Biochemist: The site's most distinctive residue is a phenylalanine on a loop near the target's N terminus, beside strands rich in hydrophobic side chains. The target is an EndoU domain-containing protein from Bacillus cereus: MRRNRLIGFELEIKVLQVCEVNPENGVYRAKVKVGDQVKGAPSTFFPNDWSRTEVLKAIEEAYGNARFQAGSSNAYIGVTSNGMKIRMFLTPNRKIILAFPIYKR

The starting binder is a nanobody, numbered sequentially along its chain: QVQLQESGGGLVQAGGSLRLSCAASGSTSSLDMYGWYRQAPGKQRELVAVILGSTTFYADSVKGRFTISRDNAKNTVYLQMDSLRPEDTAVYYCNANDVESDGPEYWGQGTQVTVSS

Structural biologist: Every structure and outcome here comes from prediction, with no affinity measured. Each variant is compared with the parent, the best design so far.

Biochemist: Describe the change in predicted affinity from G53Y, in CDR2.

Structural biologist: Predicted affinity rises. Gly53 only grazes the target's Glu12 and Val34, whereas tyrosine packs against Phe9 and Val34. Covering that hydrophobic surface probably outweighs losing binder Asp32's packing on Lys39 and Asp102's hydrogen bond to Gln69. This becomes the parent.

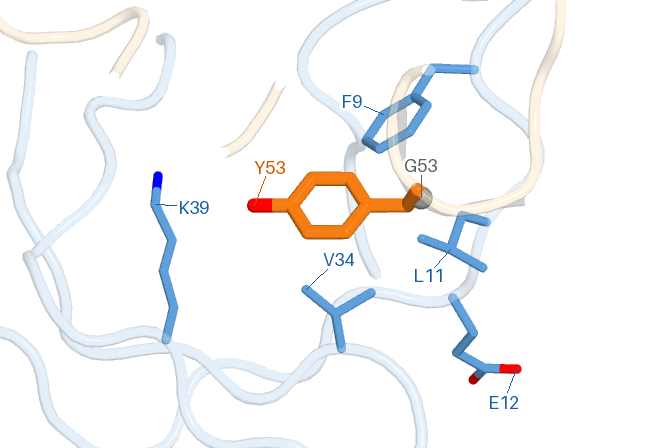
G53Y near target Phe9 and Val34, with the old side chain gray, the new one orange and target residues blue. Dashes in these pictures mark polar contacts in a single prediction; the description keeps to bonds found in a majority of the models.

Biochemist: True or false: D102Y, in CDR3, would boost affinity.

Structural biologist: False; predicted affinity stays level. A salt bridge to target Arg87 gives way to packing against it, and binder Ser101 gains a backbone hydrogen bond there. The exchange seems even, and the parent stays.

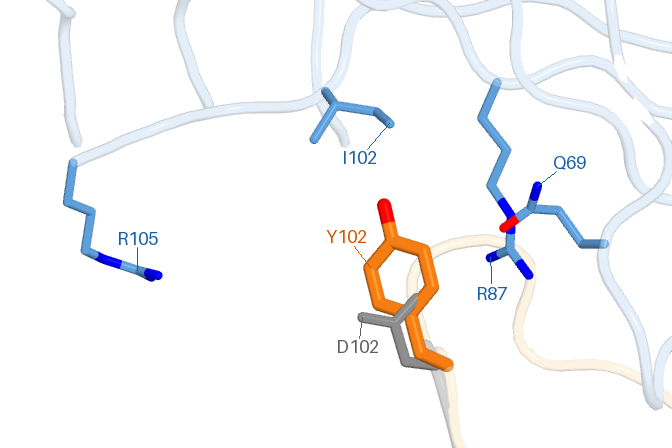
D102Y with target Gln69 and Arg87.

Biochemist: Is the effect of S54G, in CDR2, positive, negative or null?

Structural biologist: Null, as modelled. Ser54 has no stable contact in this parent, and glycine merely brushes target Leu11, while binder Leu52 shifts from Phe9 to Leu11. The substitution isn't kept.

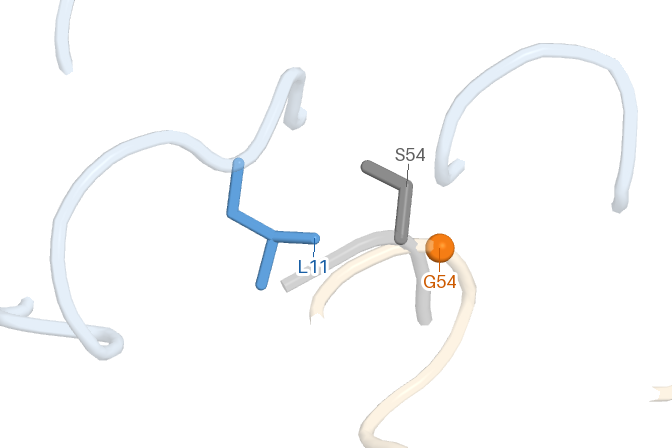
S54G beside target Leu11.

Biochemist: How would M33K, Y53R, G103D and P104E together change the interaction?

Structural biologist: They're predicted to weaken it greatly. CDR1's Lys33 still lies against target Phe89 and adds hydrogen bonds to Ser73 and Asn74, but Arg53 loses Phe9, and the new CDR3 acids find no lasting partner. Binder Val99 loses its backbone hydrogen bond to Arg87, and Glu100 its salt bridge to Arg29. CDR3 may be dislodged, though no single substitution can be blamed.

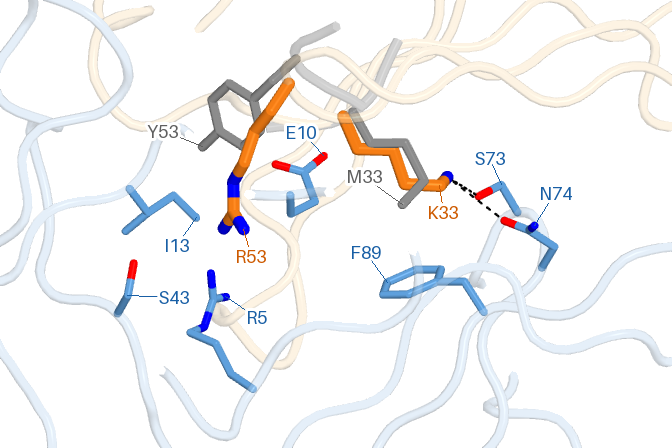
Y53R and M33K with target Ser73, Asn74 and Phe89.

Biochemist: Say whether combining S29F, Y53G, S54G and N97Q raises binding.

Structural biologist: It doesn't; it lowers predicted binding. In CDR1, Phe29 loses serine's backbone hydrogen bond to target Gly40. Gly53 gives up Phe9 and Val34, and position 54 stays unengaged. CDR3's Gln97 gains a hydrogen bond to Ser73, apparently too little compensation.

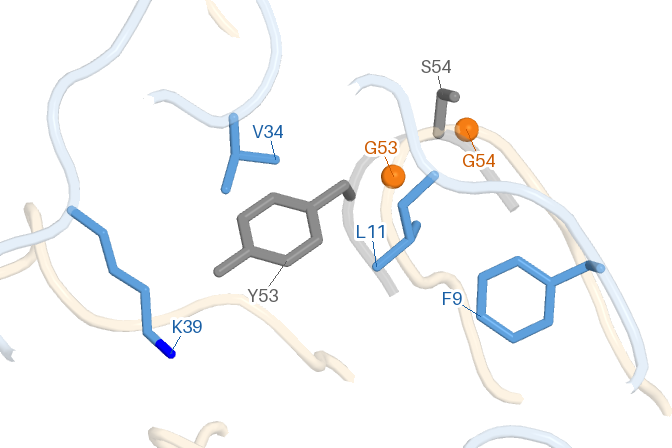
Y53G and S54G with target Phe9, Leu11 and Val34.

Biochemist: What would you expect from M33F, S54G, F57V and D102V?

Structural biologist: Expect weaker binding, likely. Phe33 meets target Phe89 as methionine does, and Gly54 touches nothing consistently. CDR2's Val57 keeps Thr91 and Ile97 but loses Lys95, while Val102 exchanges the Arg87 salt bridge for a glancing contact. Either loss could matter, despite new hydrogen bonds elsewhere.

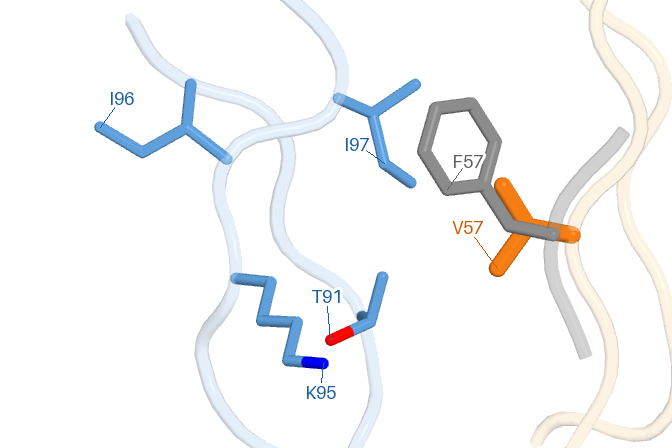
F57V with target Thr91, Lys95 and Ile97.

Biochemist: Describe the change from V50A, in CDR2.

Structural biologist: Predicted affinity falls. Valine rests against Ile97 on a target strand, and alanine no longer holds that contact. It probably leaves a hydrophobic gap, which new framework contacts with target Ser73 don't offset.

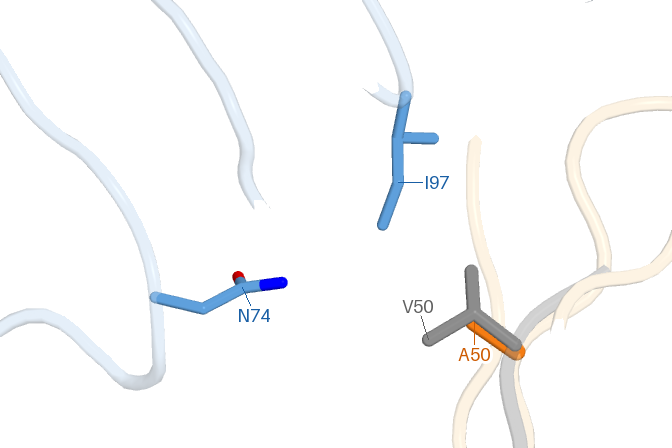
V50A with target Asn74 and Ile97.

Biochemist: True or false: L52V, Y53G, T55S and F57I, all in CDR2, would boost affinity.

Structural biologist: False; predicted affinity goes down. Ser55 gains packing on target Phe9 and a hydrogen bond to Glu10's backbone. But Val52 loses Leu98, Gly53 loses the ring's packing, and Ile57 retains only Ile97. Shrinking these side chains together plausibly uncovers too much surface.

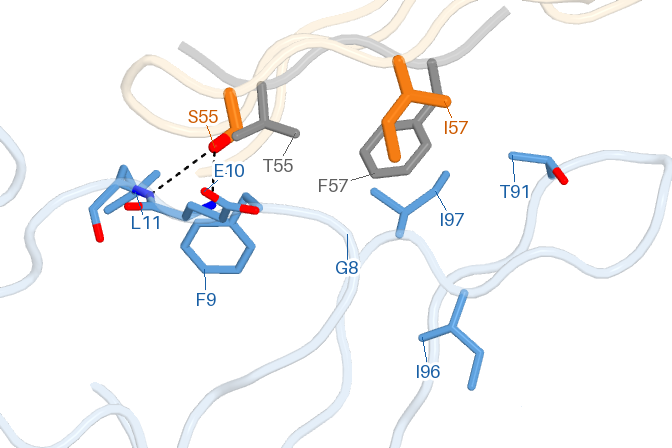
F57I and T55S with target Phe9, Glu10, Thr91 and Ile97.

Biochemist: Is T55R positive, negative or null?

Structural biologist: Positive, in the prediction. Threonine only skims target Gly8 and Phe9, whereas arginine packs against Phe9. No salt bridge appears, so closer contact with that loop may be the benefit. Arg55 joins Tyr53 in the parent.

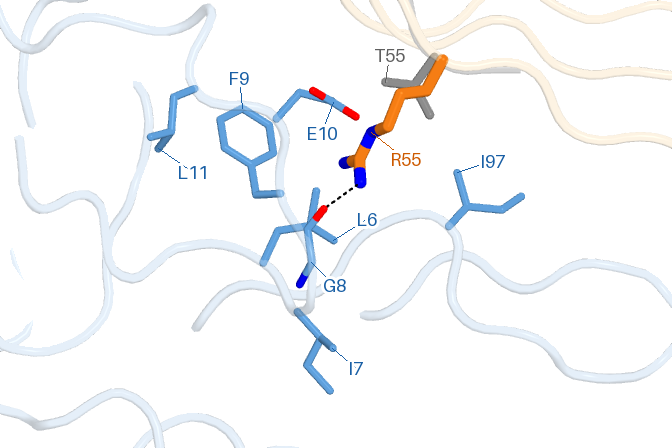
T55R with target Gly8 and Phe9.

Biochemist: How would D32W, L52V, S54G and N97K change the interaction?

Structural biologist: They're predicted to strengthen it. In CDR1, Trp32 replaces a salt bridge to target Lys39 with packing across Val34, Gln37 and Lys39. Where Asn97 hardly reaches Phe89, lysine lays its chain against the ring and hydrogen-bonds to Ser73 and Asn74. Val52 eases away from Ile97 and Leu98, and Gly54 loses the hydrogen bonds serine makes to Glu12 in this parent. The gains seem to outweigh the losses, but credit belongs to the set, which is carried forward whole.

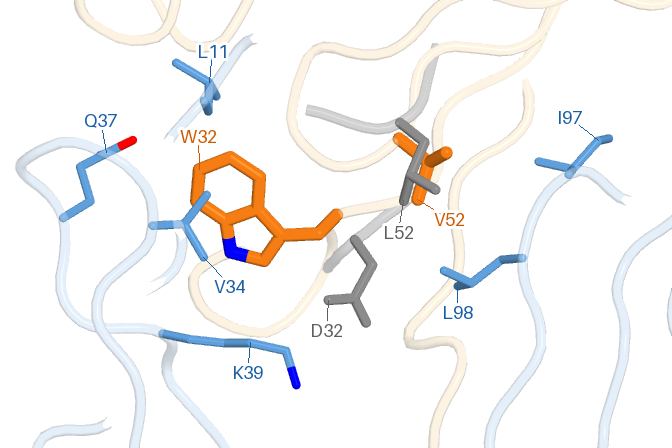
D32W and L52V with target Val34, Gln37, Lys39, Ile97 and Leu98.

Biochemist: Say whether W32D, Y53G, F57V and V99T together raise binding.

Structural biologist: They don't; predicted binding drops. Asp32 regains the salt bridge to target Lys39 but abandons Val34 and Gln37, and Gly53 loses tyrosine's extensive packing. Val57 still meets Ile97, and CDR3's Thr99 keeps valine's contacts with Arg87, Phe89, Leu98 and Phe100. Suspicion therefore falls on positions 32 and 53, without proof.

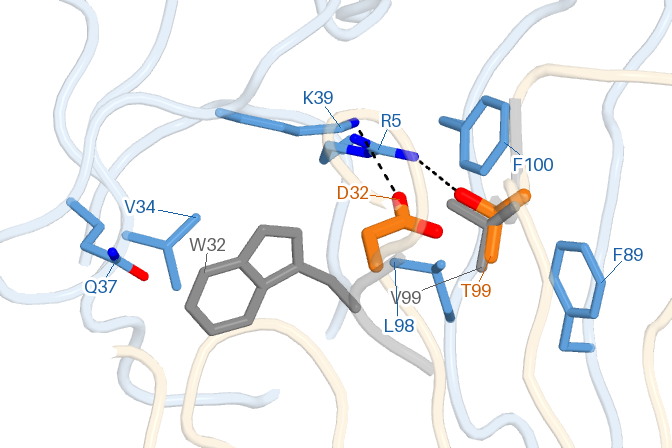
V99T and W32D with target Val34, Lys39, Phe89, Leu98 and Phe100.

Biochemist: What would you expect from W32D, R55S, F57V and K97Q?

Structural biologist: Expect much weaker binding. Ser55 and Val57 keep their target partners, Phe9 and Ile97. However, Asp32 again trades broad packing for a salt bridge, and Gln97 loses the hydrogen bonds to Ser73 and Asn74 and most contact with Phe89. Loosening both patches may explain the large drop.

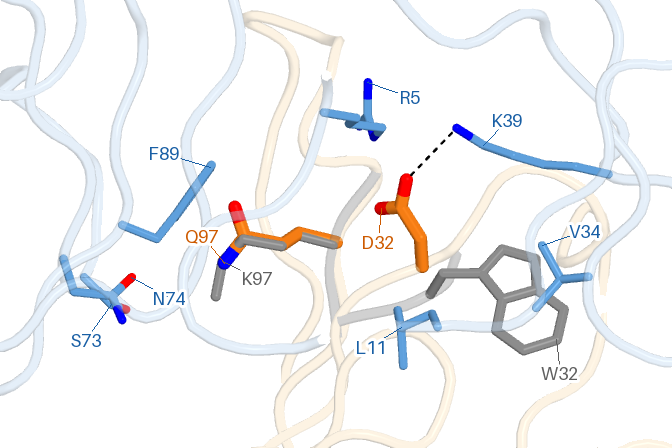
W32D and K97Q with target Val34, Lys39, Ser73, Asn74 and Phe89.

Biochemist: Describe the change from Y53G alone.

Structural biologist: Predicted affinity falls sharply. In this parent, Tyr53 nestles among target Arg3, Ile13, Val34, Lys39 and Leu98, and its backbone hydrogen-bonds to Leu11's. Glycine just brushes Phe9 and Leu11, and binder Val99 and Glu100 lose their backbone hydrogen bonds to Arg87. The ring seems to steady the wider interface, though the contacts don't explain why removing it alongside W32D, F57V and V99T costs less.

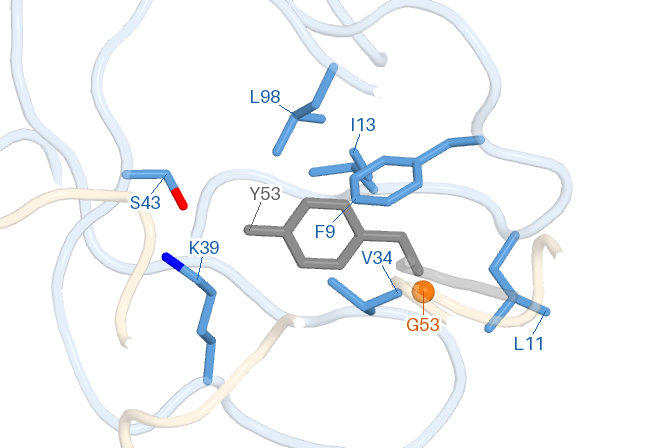
Y53G with target Leu11, Ile13, Val34, Lys39 and Leu98.

Biochemist: True or false: R55N would boost affinity.

Structural biologist: False; predicted affinity is about the same. Packing on target Phe9 is replaced by a hydrogen bond between the two backbones, so positive charge seems unnecessary here. The parent keeps arginine.

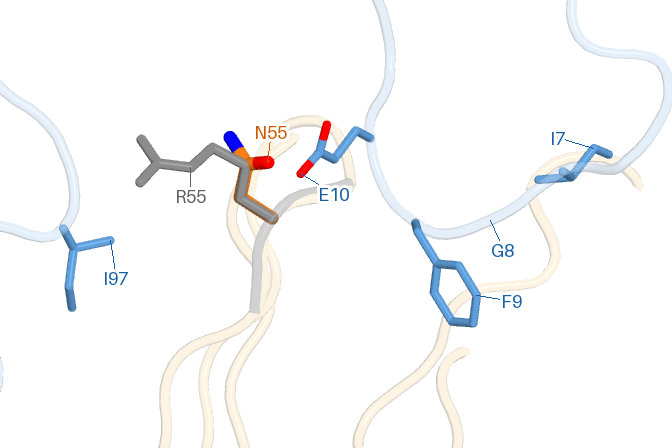
R55N with target Gly8, Phe9 and Glu10.

Biochemist: Is F57H positive, negative or null?

Structural biologist: Null, by prediction. Both rings lie against target Ile97, although framework Leu47 loses its contact with Asn74. A more polar flat ring apparently serves as well, and Phe57 stays.

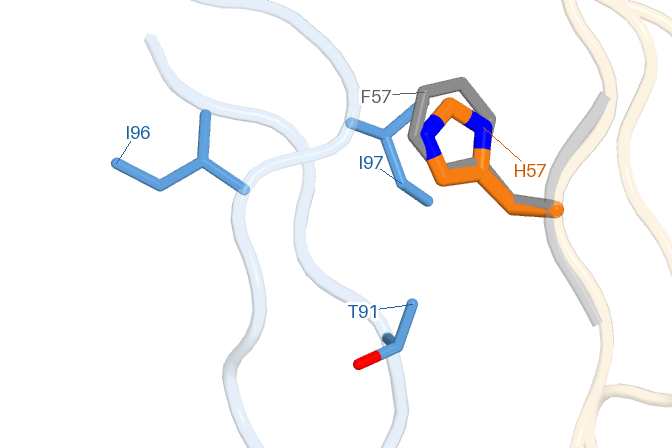
F57H with target Thr91 and Ile97.

Biochemist: How would E105L, in CDR3, change the interaction?

Structural biologist: It would weaken it, in the model. Leucine preserves the packing on target Ser72 and Ser73 but loses glutamate's hydrogen bonds to Ser73's side chain and backbone. Framework contacts with Gln37 and Asn74 also disappear. This polar loop probably needs a hydrogen-bonding partner.

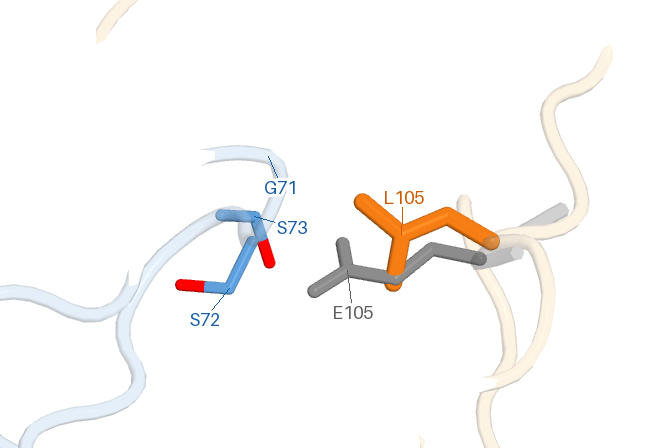
E105L with target Ser72 and Ser73.

Biochemist: Which design comes out best overall?

Structural biologist: The one carrying D32W, L52V, G53Y, S54G, T55R and N97K. It's predicted to bind far better than the start, with a confidently modelled interface: QVQLQESGGGLVQAGGSLRLSCAASGSTSSLWMYGWYRQAPGKQRELVAVIVYGRTFYADSVKGRFTISRDNAKNTVYLQMDSLRPEDTAVYYCNAKDVESDGPEYWGQGTQVTVSS

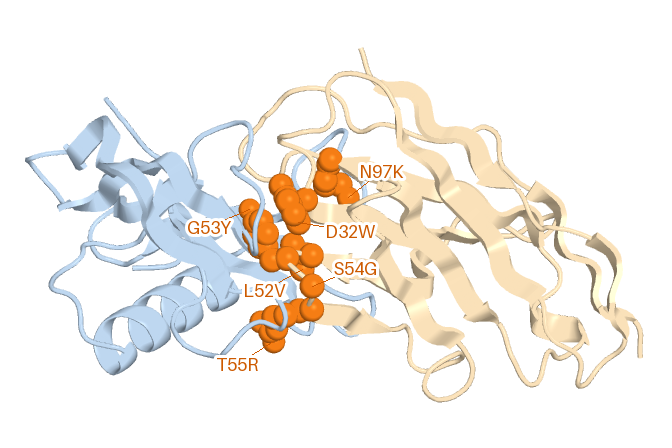
The final complex, with the target pale blue, the binder pale orange and side chains that differ from the start as orange spheres.

Biochemist: So what does this target want from a binder?

Structural biologist: The predictions favor hydrophobic packing supported by well-placed hydrogen bonds. Single substitutions give the clearest evidence: tyrosine at binder position 53 against the target's Val34 patch, valine at 50 against Ile97, and glutamate at 105 bonding to Ser73. Position 55 does well with arginine or asparagine engaging Phe9, and 57 accepts phenylalanine or histidine.

Binder Trp32 across Val34 and Lys39, and Lys97 reaching over Phe89 to the Ser73 loop, are favored only as part of a group. Val99 and Glu100 hold CDR3 against the target's strands throughout the best designs, though neither is changed alone. The predictions argue against shrinking positions 50 or 53, putting leucine at 105, or counting on a salt bridge at 32 to replace broad packing.